This page covers a nanobody aimed at an ACT domain-containing protein from Chryseobacterium.

Target, numbered sequentially along the chain: MKKEHKEYTITAYTEDCLGLISRINAIFSRRRISMVNFNMGPVETENIRKFVITIRETEESVQKITRQMEKQVDILEVHYHRNPYFTAIEHAS

Starting nanobody, numbered the same way: QVQLVESGGGLVQAGGSLRLSCAASGFTFSTYPMYWYRQAPGKEREWVAAIAGRIGIAEYADSVKGRFTISRDNAKNTVYLQMNSLKPEDTAVYYCYVYDYSNYWGQGTQVTVSA

Co-folded model of the target and the binder:
């Protein structure tokens, strides 16, 4: 059986608060998902922090992760998009 | 029932402008990020732009940054894509997209940019 992994960029807009990096990281580590890239950007507007996270997963997995992130107290909004130019095939074990 | 209806596509010469609209219904529009994707013949559908719900922050693919502007009107449940300085490589079917427990795509609107 083949699972097609693609590269996705997840963008989360958050309140600027202590410990948020650790809580975001925990969402991924508990699912045993390695981040390809993790970037915390400057405050876009008053008290808003932008996190940009790249992962290589199935779209179903990305959608579940973004829904979980949306439920976090300090996360205001989450969106994602598929990056062009990357596809990997993972055989299920 | 979620519905997305795009409009505003057409034929335009290179360097011209078009404004696309996507009317949305069947969900709480103001709280969901909205997206534009496009698909040229023989290519994968690719992301163009996204706009956050209430906070209105926009993000763009590198290929359109500086030329395209995504915006939303939460009172009208509509998202827009202003396309300026159009190039032949922008020729594609443009789709509006939202995720709300399922993937929802509009029918698409054709944009054709002639040299």
């Amino acid at each position: 059986m083949k699972k097609e992994h693609k590269e996705y960029t997840i963008t989360a807009y958050t309140e600027d608060c202590l410990g948020l990096i650790s809580r975001i990281n925990a969402i991924f580590s508990r699912r045993r998902i390695s981040m390809v890239n993790f970037n915390m950007g400057p405050v876009e507007t008053e008290n808003i922090r932008k996190f940009v996270i790249t992962i290589r997963e199935t779209e179903e997995s990305v959608q579940k992760i973004t829904r979980q992130m949306e439920k976090q107290v300090d996360i205001l909004e989450v969106h994602y998009h598929r990056n062009p130019y990357f596809t990997a095939i993972e055989h299920a074990s | 029932q979620v519905q997305l209806v795009e409009s505003g596509g057409g034929l335009v010469q290179a360097g011209g402008s078009l404004r696309l609209s996507c009317a949305a219904s069947g969900f709480t529009f103001s709280t969901y990020p909205m997206y534009w994707y496009r698909q040229a013949p023989g290519k994968e559908r690719e992301w163009v732009a996204a706009i956050a719900g209430r906070i209105g922050i926009a993000e763009y693919a590198d290929s359109v940054k500086g030329r395209f502007t995504i915006s939303r009107d939460n009172a009208k449940n509509t998202v827009y894509l202003q396309m300026n300085s159009l190039k032949p490589e922008d020729t594609a079917v443009y789709y509006c997209y939202v995720y709300d427990y399922s993937n929802y795509w509009g029918q698409g609107t054709q944009v054709t940019v002639s040299a």

Every structure and every outcome described here came from a computer model, not from an experiment.

With leucine in place of Arg54, isoleucine in place of Tyr99 and aspartate in place of Asn103, binding was predicted to weaken, so the starting design remained the running best. Arg54, in CDR2, had made a backbone hydrogen bond to the target's Glu77. In CDR3, Tyr99 had rested against the target's Gln63, and the side chain of Asn103 had hydrogen-bonded to that same glutamine. The model could not place the three new residues reliably, so their contacts are unknown. One possible reason is that isoleucine lacks the aromatic ring that tyrosine had offered, but the three changes were not separated.

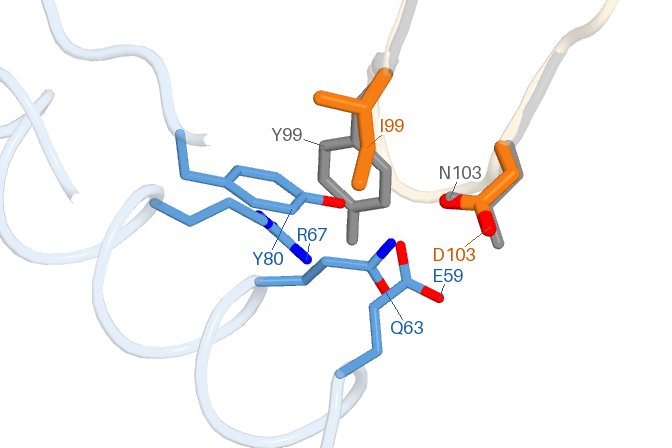
Isoleucine in place of Tyr99 and aspartate in place of Asn103, with the old side chains in gray, the new ones in orange and the target's Glu59, Gln63, Arg67 and Tyr80 in blue. Throughout, dashed lines are the polar contacts of just the one model drawn; the discussion ignores those that don't recur across predictions.

After isoleucine replaced Thr31 in CDR1 and leucine replaced Ile55 in CDR2, the binder was expected to show a gain in affinity over the running best, and both changes were carried forward. Residue 31 only grazed the target's Glu77, before and after. Leu55 still packed against the target's Tyr13, as Ile55 had, and added a backbone hydrogen bond to Glu77. Elsewhere, the side chain of the binder's Tyr37 gained a hydrogen bond to the backbone of the target's Arg82, while Ala52 lost its contact with Tyr13. The new hydrogen bonds may account for the gain, though the mutant does not show which change mattered.

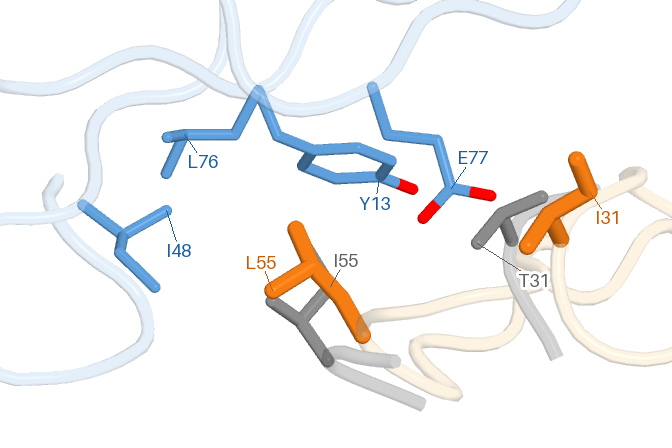
Leucine in place of Ile55 and isoleucine in place of Thr31, near the target's Tyr13, Ile48, Leu76 and Glu77.

In CDR2, aspartate in place of Ala50 together with alanine in place of Leu55 was predicted to weaken binding to the target by a large margin, and neither change was kept. Ala50 had sat against the target's His79, and Leu55 had covered Tyr13 while its backbone bonded to Glu77. No dependable placement came out for either new residue. Alanine is much smaller than leucine and probably left Tyr13 less well covered; the aspartate may have done harm too, and this mutant cannot divide the blame.

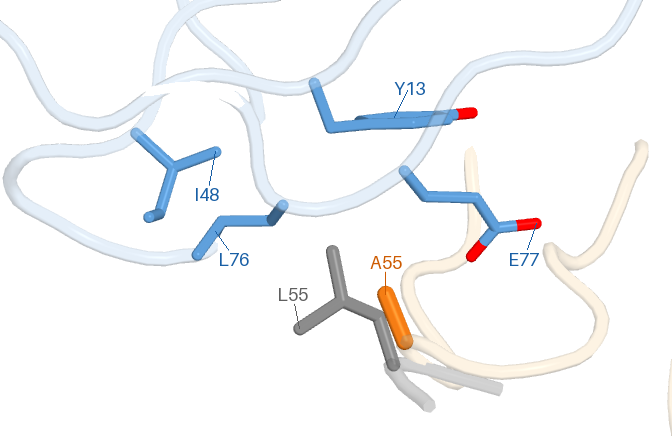
Alanine in place of Leu55, near the target's Tyr13, Ile48, Leu76 and Glu77.

The binder bearing leucine in place of Asp100, in CDR3, was predicted to underperform the running best by a wide margin, and the aspartate stayed. Asp100 had made only marginal contact with the target's Arg67, and the contacts of Leu100 could not be modelled with confidence. Leucine removes a negative charge that had sat near a positive one, which may be part of the cost. So slight a contact does not fully explain so large a drop.

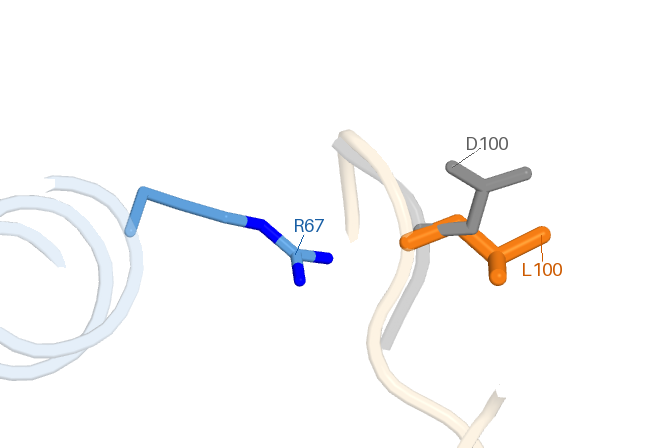
Leucine in place of Asp100, near the target's Arg67.

As for histidine in place of Leu55, the binder ended up binding far worse by prediction, and the leucine was retained. This was a lone change, so the loss belongs to position 55 itself. Leu55 had supplied packing on the target's Tyr13 and a backbone hydrogen bond to Glu77; the model gave no trustworthy position for His55. Histidine is more polar than leucine, and was probably a poorer partner for the face of the tyrosine.

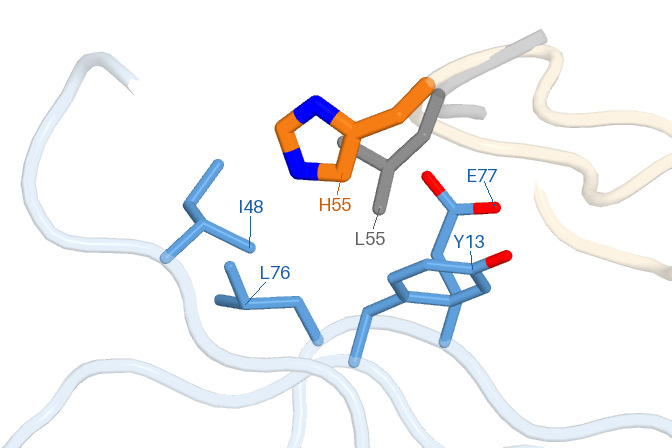
Histidine in place of Leu55, near the target's Tyr13, Ile48, Leu76 and Glu77.

Against the target, the variant with threonine in place of Ala50 was predicted to perform better than the running best, and it took over that role. Position 50, in CDR2, faced the target's His79 in both versions, and no other contact was seen to shift. Threonine is somewhat larger than alanine, so it may simply have filled the space against the histidine better.

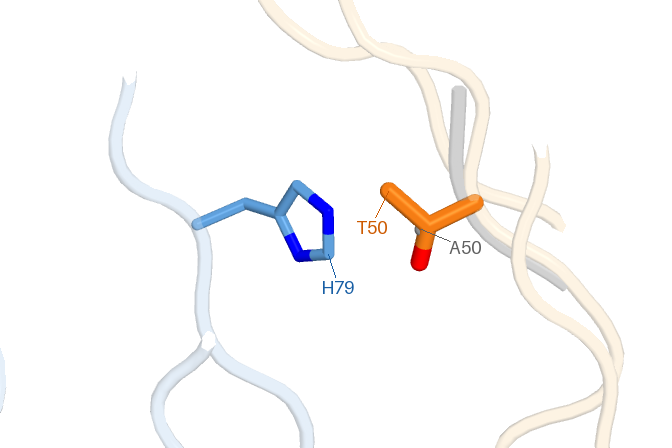
Threonine in place of Ala50, near the target's His79.

With glutamine in place of Gly53 and isoleucine in place of Arg54, both in CDR2, binding was predicted to weaken, and both original residues were kept. The contacts do not show why. Residues 53 and 54 each held on to a backbone hydrogen bond to the target's Glu77, Ile54 also packed against that glutamate, and the neighboring Leu55 did the same. A possible cost lies in charge: isoleucine gives up a positive charge close to an acidic residue. The glutamine could equally be at fault.

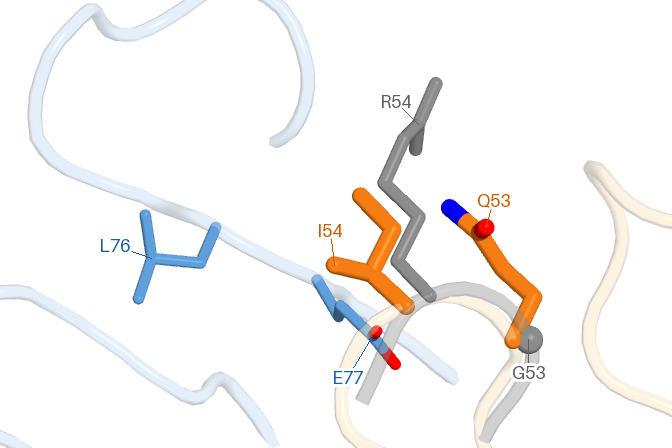
Isoleucine in place of Arg54 and glutamine in place of Gly53, near the target's Leu76 and Glu77.

After leucine replaced Tyr35 in CDR1 and histidine replaced Tyr97 in CDR3, the binder was expected to show a gain in affinity over the running best, and both changes were adopted. Tyr35 had packed on the target's His79 and hydrogen-bonded through its side chain to the backbone of Tyr80; Leu35 packed on His81 instead. Tyr97 had hydrogen-bonded to Tyr80, whereas His97 had no lasting contact. Tyr99 and Asn103 also let go of the target's Gln63. In return, the binder's Glu44 packed on the target's Tyr85, its Glu46 on Pro84 and its Glu59 on Lys50. Those new contacts may have outweighed the lost ones, but the two changes were not tested apart.

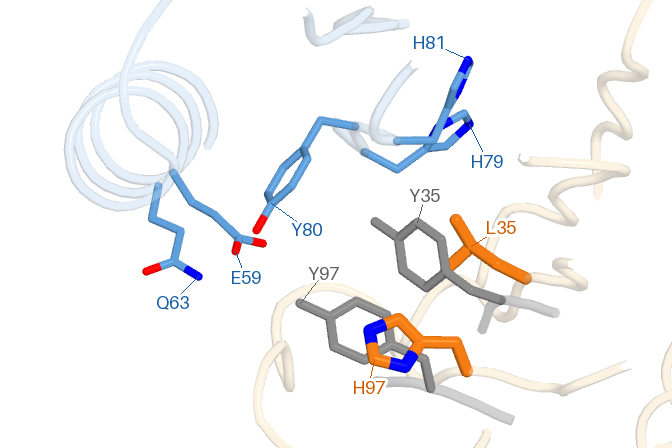
Leucine in place of Tyr35 and histidine in place of Tyr97, near the target's Glu59, Gln63, His79, Tyr80 and His81.

In CDR2, leucine in place of Thr50 along with lysine in place of Leu55 was predicted to weaken binding to the target severely, and the running best was left unchanged. Thr50 had lain against the target's His79, while Leu55 had packed on Tyr13 and Glu77 and bonded to Glu77 through its backbone. Neither replacement could be positioned with confidence. Lysine puts a charge where a nonpolar side chain had covered Tyr13, a likely part of the loss, although Leu50 was changed at the same time.

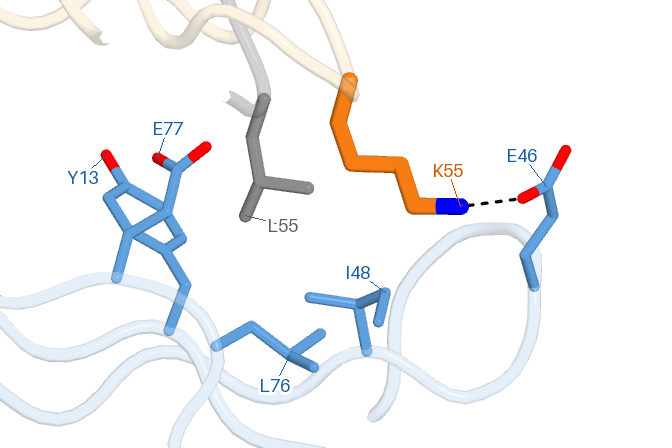
Lysine in place of Leu55, near the target's Tyr13, Glu46, Ile48, Leu76 and Glu77.

The binder bearing histidine in place of Tyr99, in CDR3, was predicted to perform about like the running best, and the change was not carried forward. In the running best, Tyr99 hydrogen-bonded to the target's Thr66 and Glu70 and packed on Val78, His79 and Tyr80. His99 kept only the packing on Tyr80. Histidine is also aromatic, which may have helped preserve that contact, but the contact list alone would have suggested a loss.

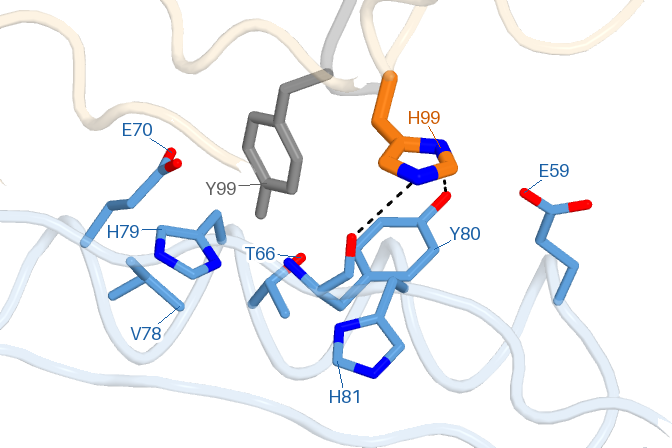
Histidine in place of Tyr99, near the target's Glu59, Thr66, Glu70, Val78, His79, Tyr80 and His81.

As for serine in place of Tyr32, asparagine in place of Gly56 and histidine in place of Tyr99, the binder ended up binding better by prediction, and all three changes entered the running best. Residues 32, in CDR1, and 56, in CDR2, had no stable target contact before or after. His99 now made backbone hydrogen bonds to the target's Gln63 and Tyr80, a side-chain hydrogen bond to the backbone of Tyr80, and packing contacts with His79 and Tyr80. Histidine at 99 had been neutral by itself, so the gain seems to have needed at least one of the other two changes. How they helped is not visible in the contacts.

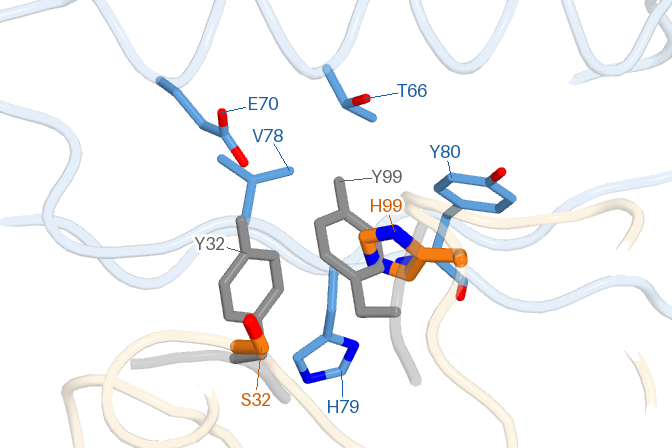
Histidine in place of Tyr99 and serine in place of Tyr32, near the target's Thr66, Glu70, Val78, His79 and Tyr80.

Against the target, the variant with threonine in place of Pro33, phenylalanine in place of Leu35 and serine in place of Thr50 was predicted to perform far worse than the running best, and none of the three was kept. Thr33 still packed on the target's His79, as Pro33 had. Phe35 moved from His81 to His79, and Ser50 made only fleeting contact with His79. The hydrogen bond from Tyr37 to the backbone of Arg82 disappeared, as did the backbone bond from His99 to Gln63. Serine is smaller than threonine and may have filled the site less well, but the shares of the three changes are unknown.

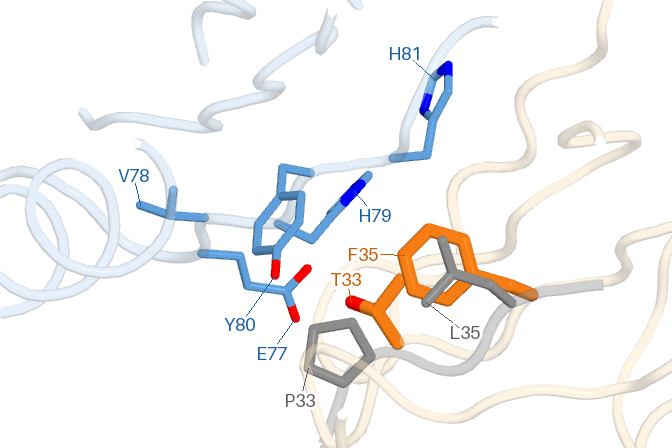
Phenylalanine in place of Leu35 and threonine in place of Pro33, near the target's Glu77, Val78, His79, Tyr80 and His81.

With tyrosine in place of Pro33, in CDR1, and alanine in place of Gly53, in CDR2, binding was predicted to hold steady, so the running best stood. Tyr33 kept the packing on the target's His79 and added a side-chain hydrogen bond to the backbone of Tyr80. Ala53 preserved the backbone hydrogen bond to Glu77. The binder's Glu59 also reached His79, and its Tyr101 touched Gln63 and hydrogen-bonded to Arg67. Against that, Arg54 lost its packing on Glu77, and His99 lost both its bond to Gln63 and its packing on His79. Gains and losses may roughly have canceled.

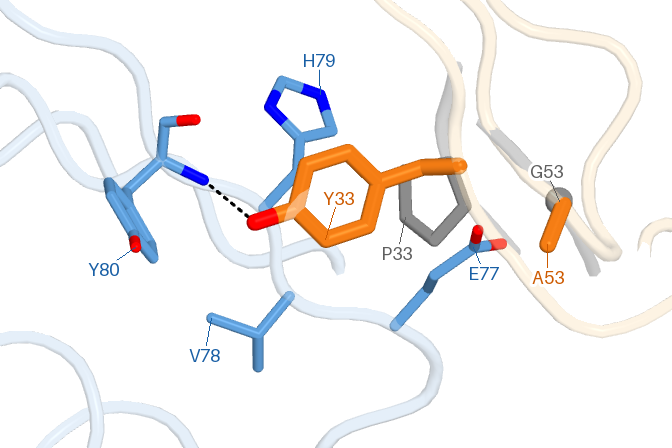
Tyrosine in place of Pro33 and alanine in place of Gly53, near the target's Glu77, Val78, His79 and Tyr80.

After asparagine replaced Gly53, the binder was expected to show a loss in affinity relative to the running best, and the glycine was kept. Asn53 retained the backbone hydrogen bond to the target's Glu77, but Arg54 no longer packed on that residue. The same packing had vanished in the mutant with Ala53, which held level, so it is not a sufficient explanation. Side-chain size may matter more: asparagine is bulkier than glycine or alanine.

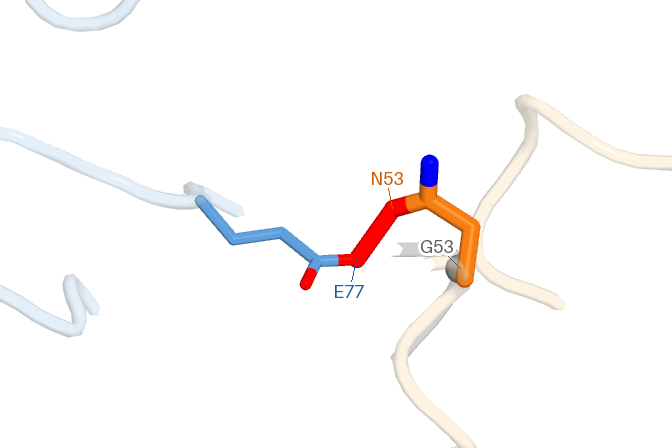
Asparagine in place of Gly53, near the target's Glu77.

In CDR1 and CDR2 respectively, tryptophan in place of Leu35 and leucine in place of Thr50 were together predicted to weaken binding to the target greatly, and both were dropped. Trp35 packed on the target's His79 rather than His81 and hydrogen-bonded through its side chain to the backbone of Tyr80. Leu50 still packed on His79. In CDR3, Asp100 gained a backbone hydrogen bond to Arg67 and Asn103 a hydrogen bond to the target's Glu59, while His99 lost its backbone bond to Gln63 and its packing on His79. The added bulk may have disturbed the fit, but the contacts do not account for so large a drop.

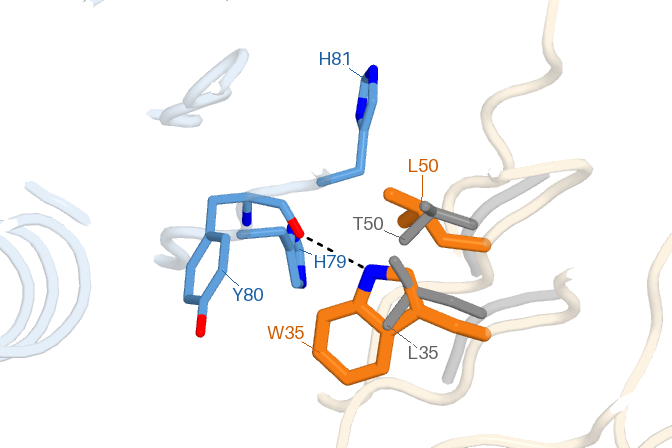
Tryptophan in place of Leu35 and leucine in place of Thr50, near the target's His79, Tyr80 and His81.

The binder bearing arginine in place of Thr50, tyrosine in place of Gly53 and aspartate in place of Glu59, all in CDR2, was predicted to underperform the running best by a wide margin, and it was set aside. Arg50 hydrogen-bonded to the target's Thr11, His79 and His81 and packed on His79. Tyr53 kept the backbone bond to Glu77 and packed on it, Leu55 packed there too, and the side chain of Arg54 bonded to the backbone of Leu76. Asp59 kept the salt bridge to the target's Lys50 but lost the hydrogen bond to Tyr13 and the packing on Lys50 that Glu59 had made. Aspartate is shorter than glutamate, which may explain those two losses; the overall drop cannot be pinned on one change.

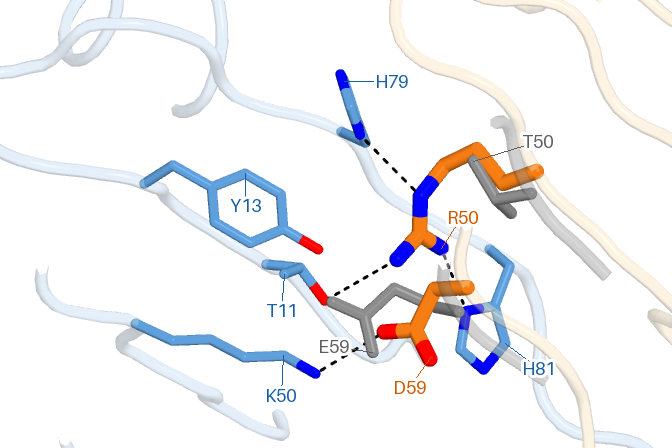
Aspartate in place of Glu59 and arginine in place of Thr50, near the target's Thr11, Tyr13, Lys50, His79 and His81.

The overall best was therefore the mutant that brought in Ser32, Asn56 and His99, on top of Ile31, Leu35, Thr50, Leu55 and His97 from earlier rounds. It was predicted to bind far better than the starting design.

Best design: QVQLVESGGGLVQAGGSLRLSCAASGFTFSISPMLWYRQAPGKEREWVATIAGRLNIAEYADSVKGRFTISRDNAKNTVYLQMNSLKPEDTAVYYCHVHDYSNYWGQGTQVTVSA

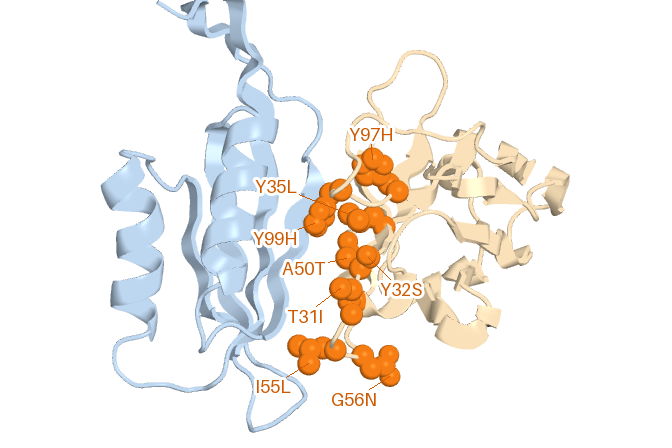
The whole final complex, with the target in pale blue, the binder in pale orange and the side chains that differ from the start as orange spheres.

For this target, the predictions favor a CDR2 that fits closely over Tyr13, Glu77 and His79. Position 55 wants leucine: histidine alone was very costly, and alanine and lysine appeared only in mutants that fell far behind. Position 50 favors threonine, which beat alanine in a direct comparison; aspartate, leucine, serine and arginine there all came in poor combinations. Position 53 is best kept small. Glycine served well and alanine was tolerated alongside Tyr33, whereas asparagine alone cost affinity and glutamine and tyrosine came with losses. Arg54 and Glu59 also look worth keeping, near the target's Glu77 and Lys50 respectively, though their replacements were never tested alone.

In CDR1, leucine at 35 is the safer choice over phenylalanine or tryptophan, with the same caution about combined changes, and Pro33 can stay as it is. In CDR3, Asp100 should be kept, and position 99 accepts tyrosine or histidine, while isoleucine appeared only in a weaker mutant. In the framework, Glu44, which forms a salt bridge with the target's Arg82, and Tyr37, which bonds to that residue's backbone, are sensible to preserve, although neither was varied. Above all, the predictions warn against judging a change by its number of contacts: several mutants gained hydrogen bonds or packing and were still expected to bind worse.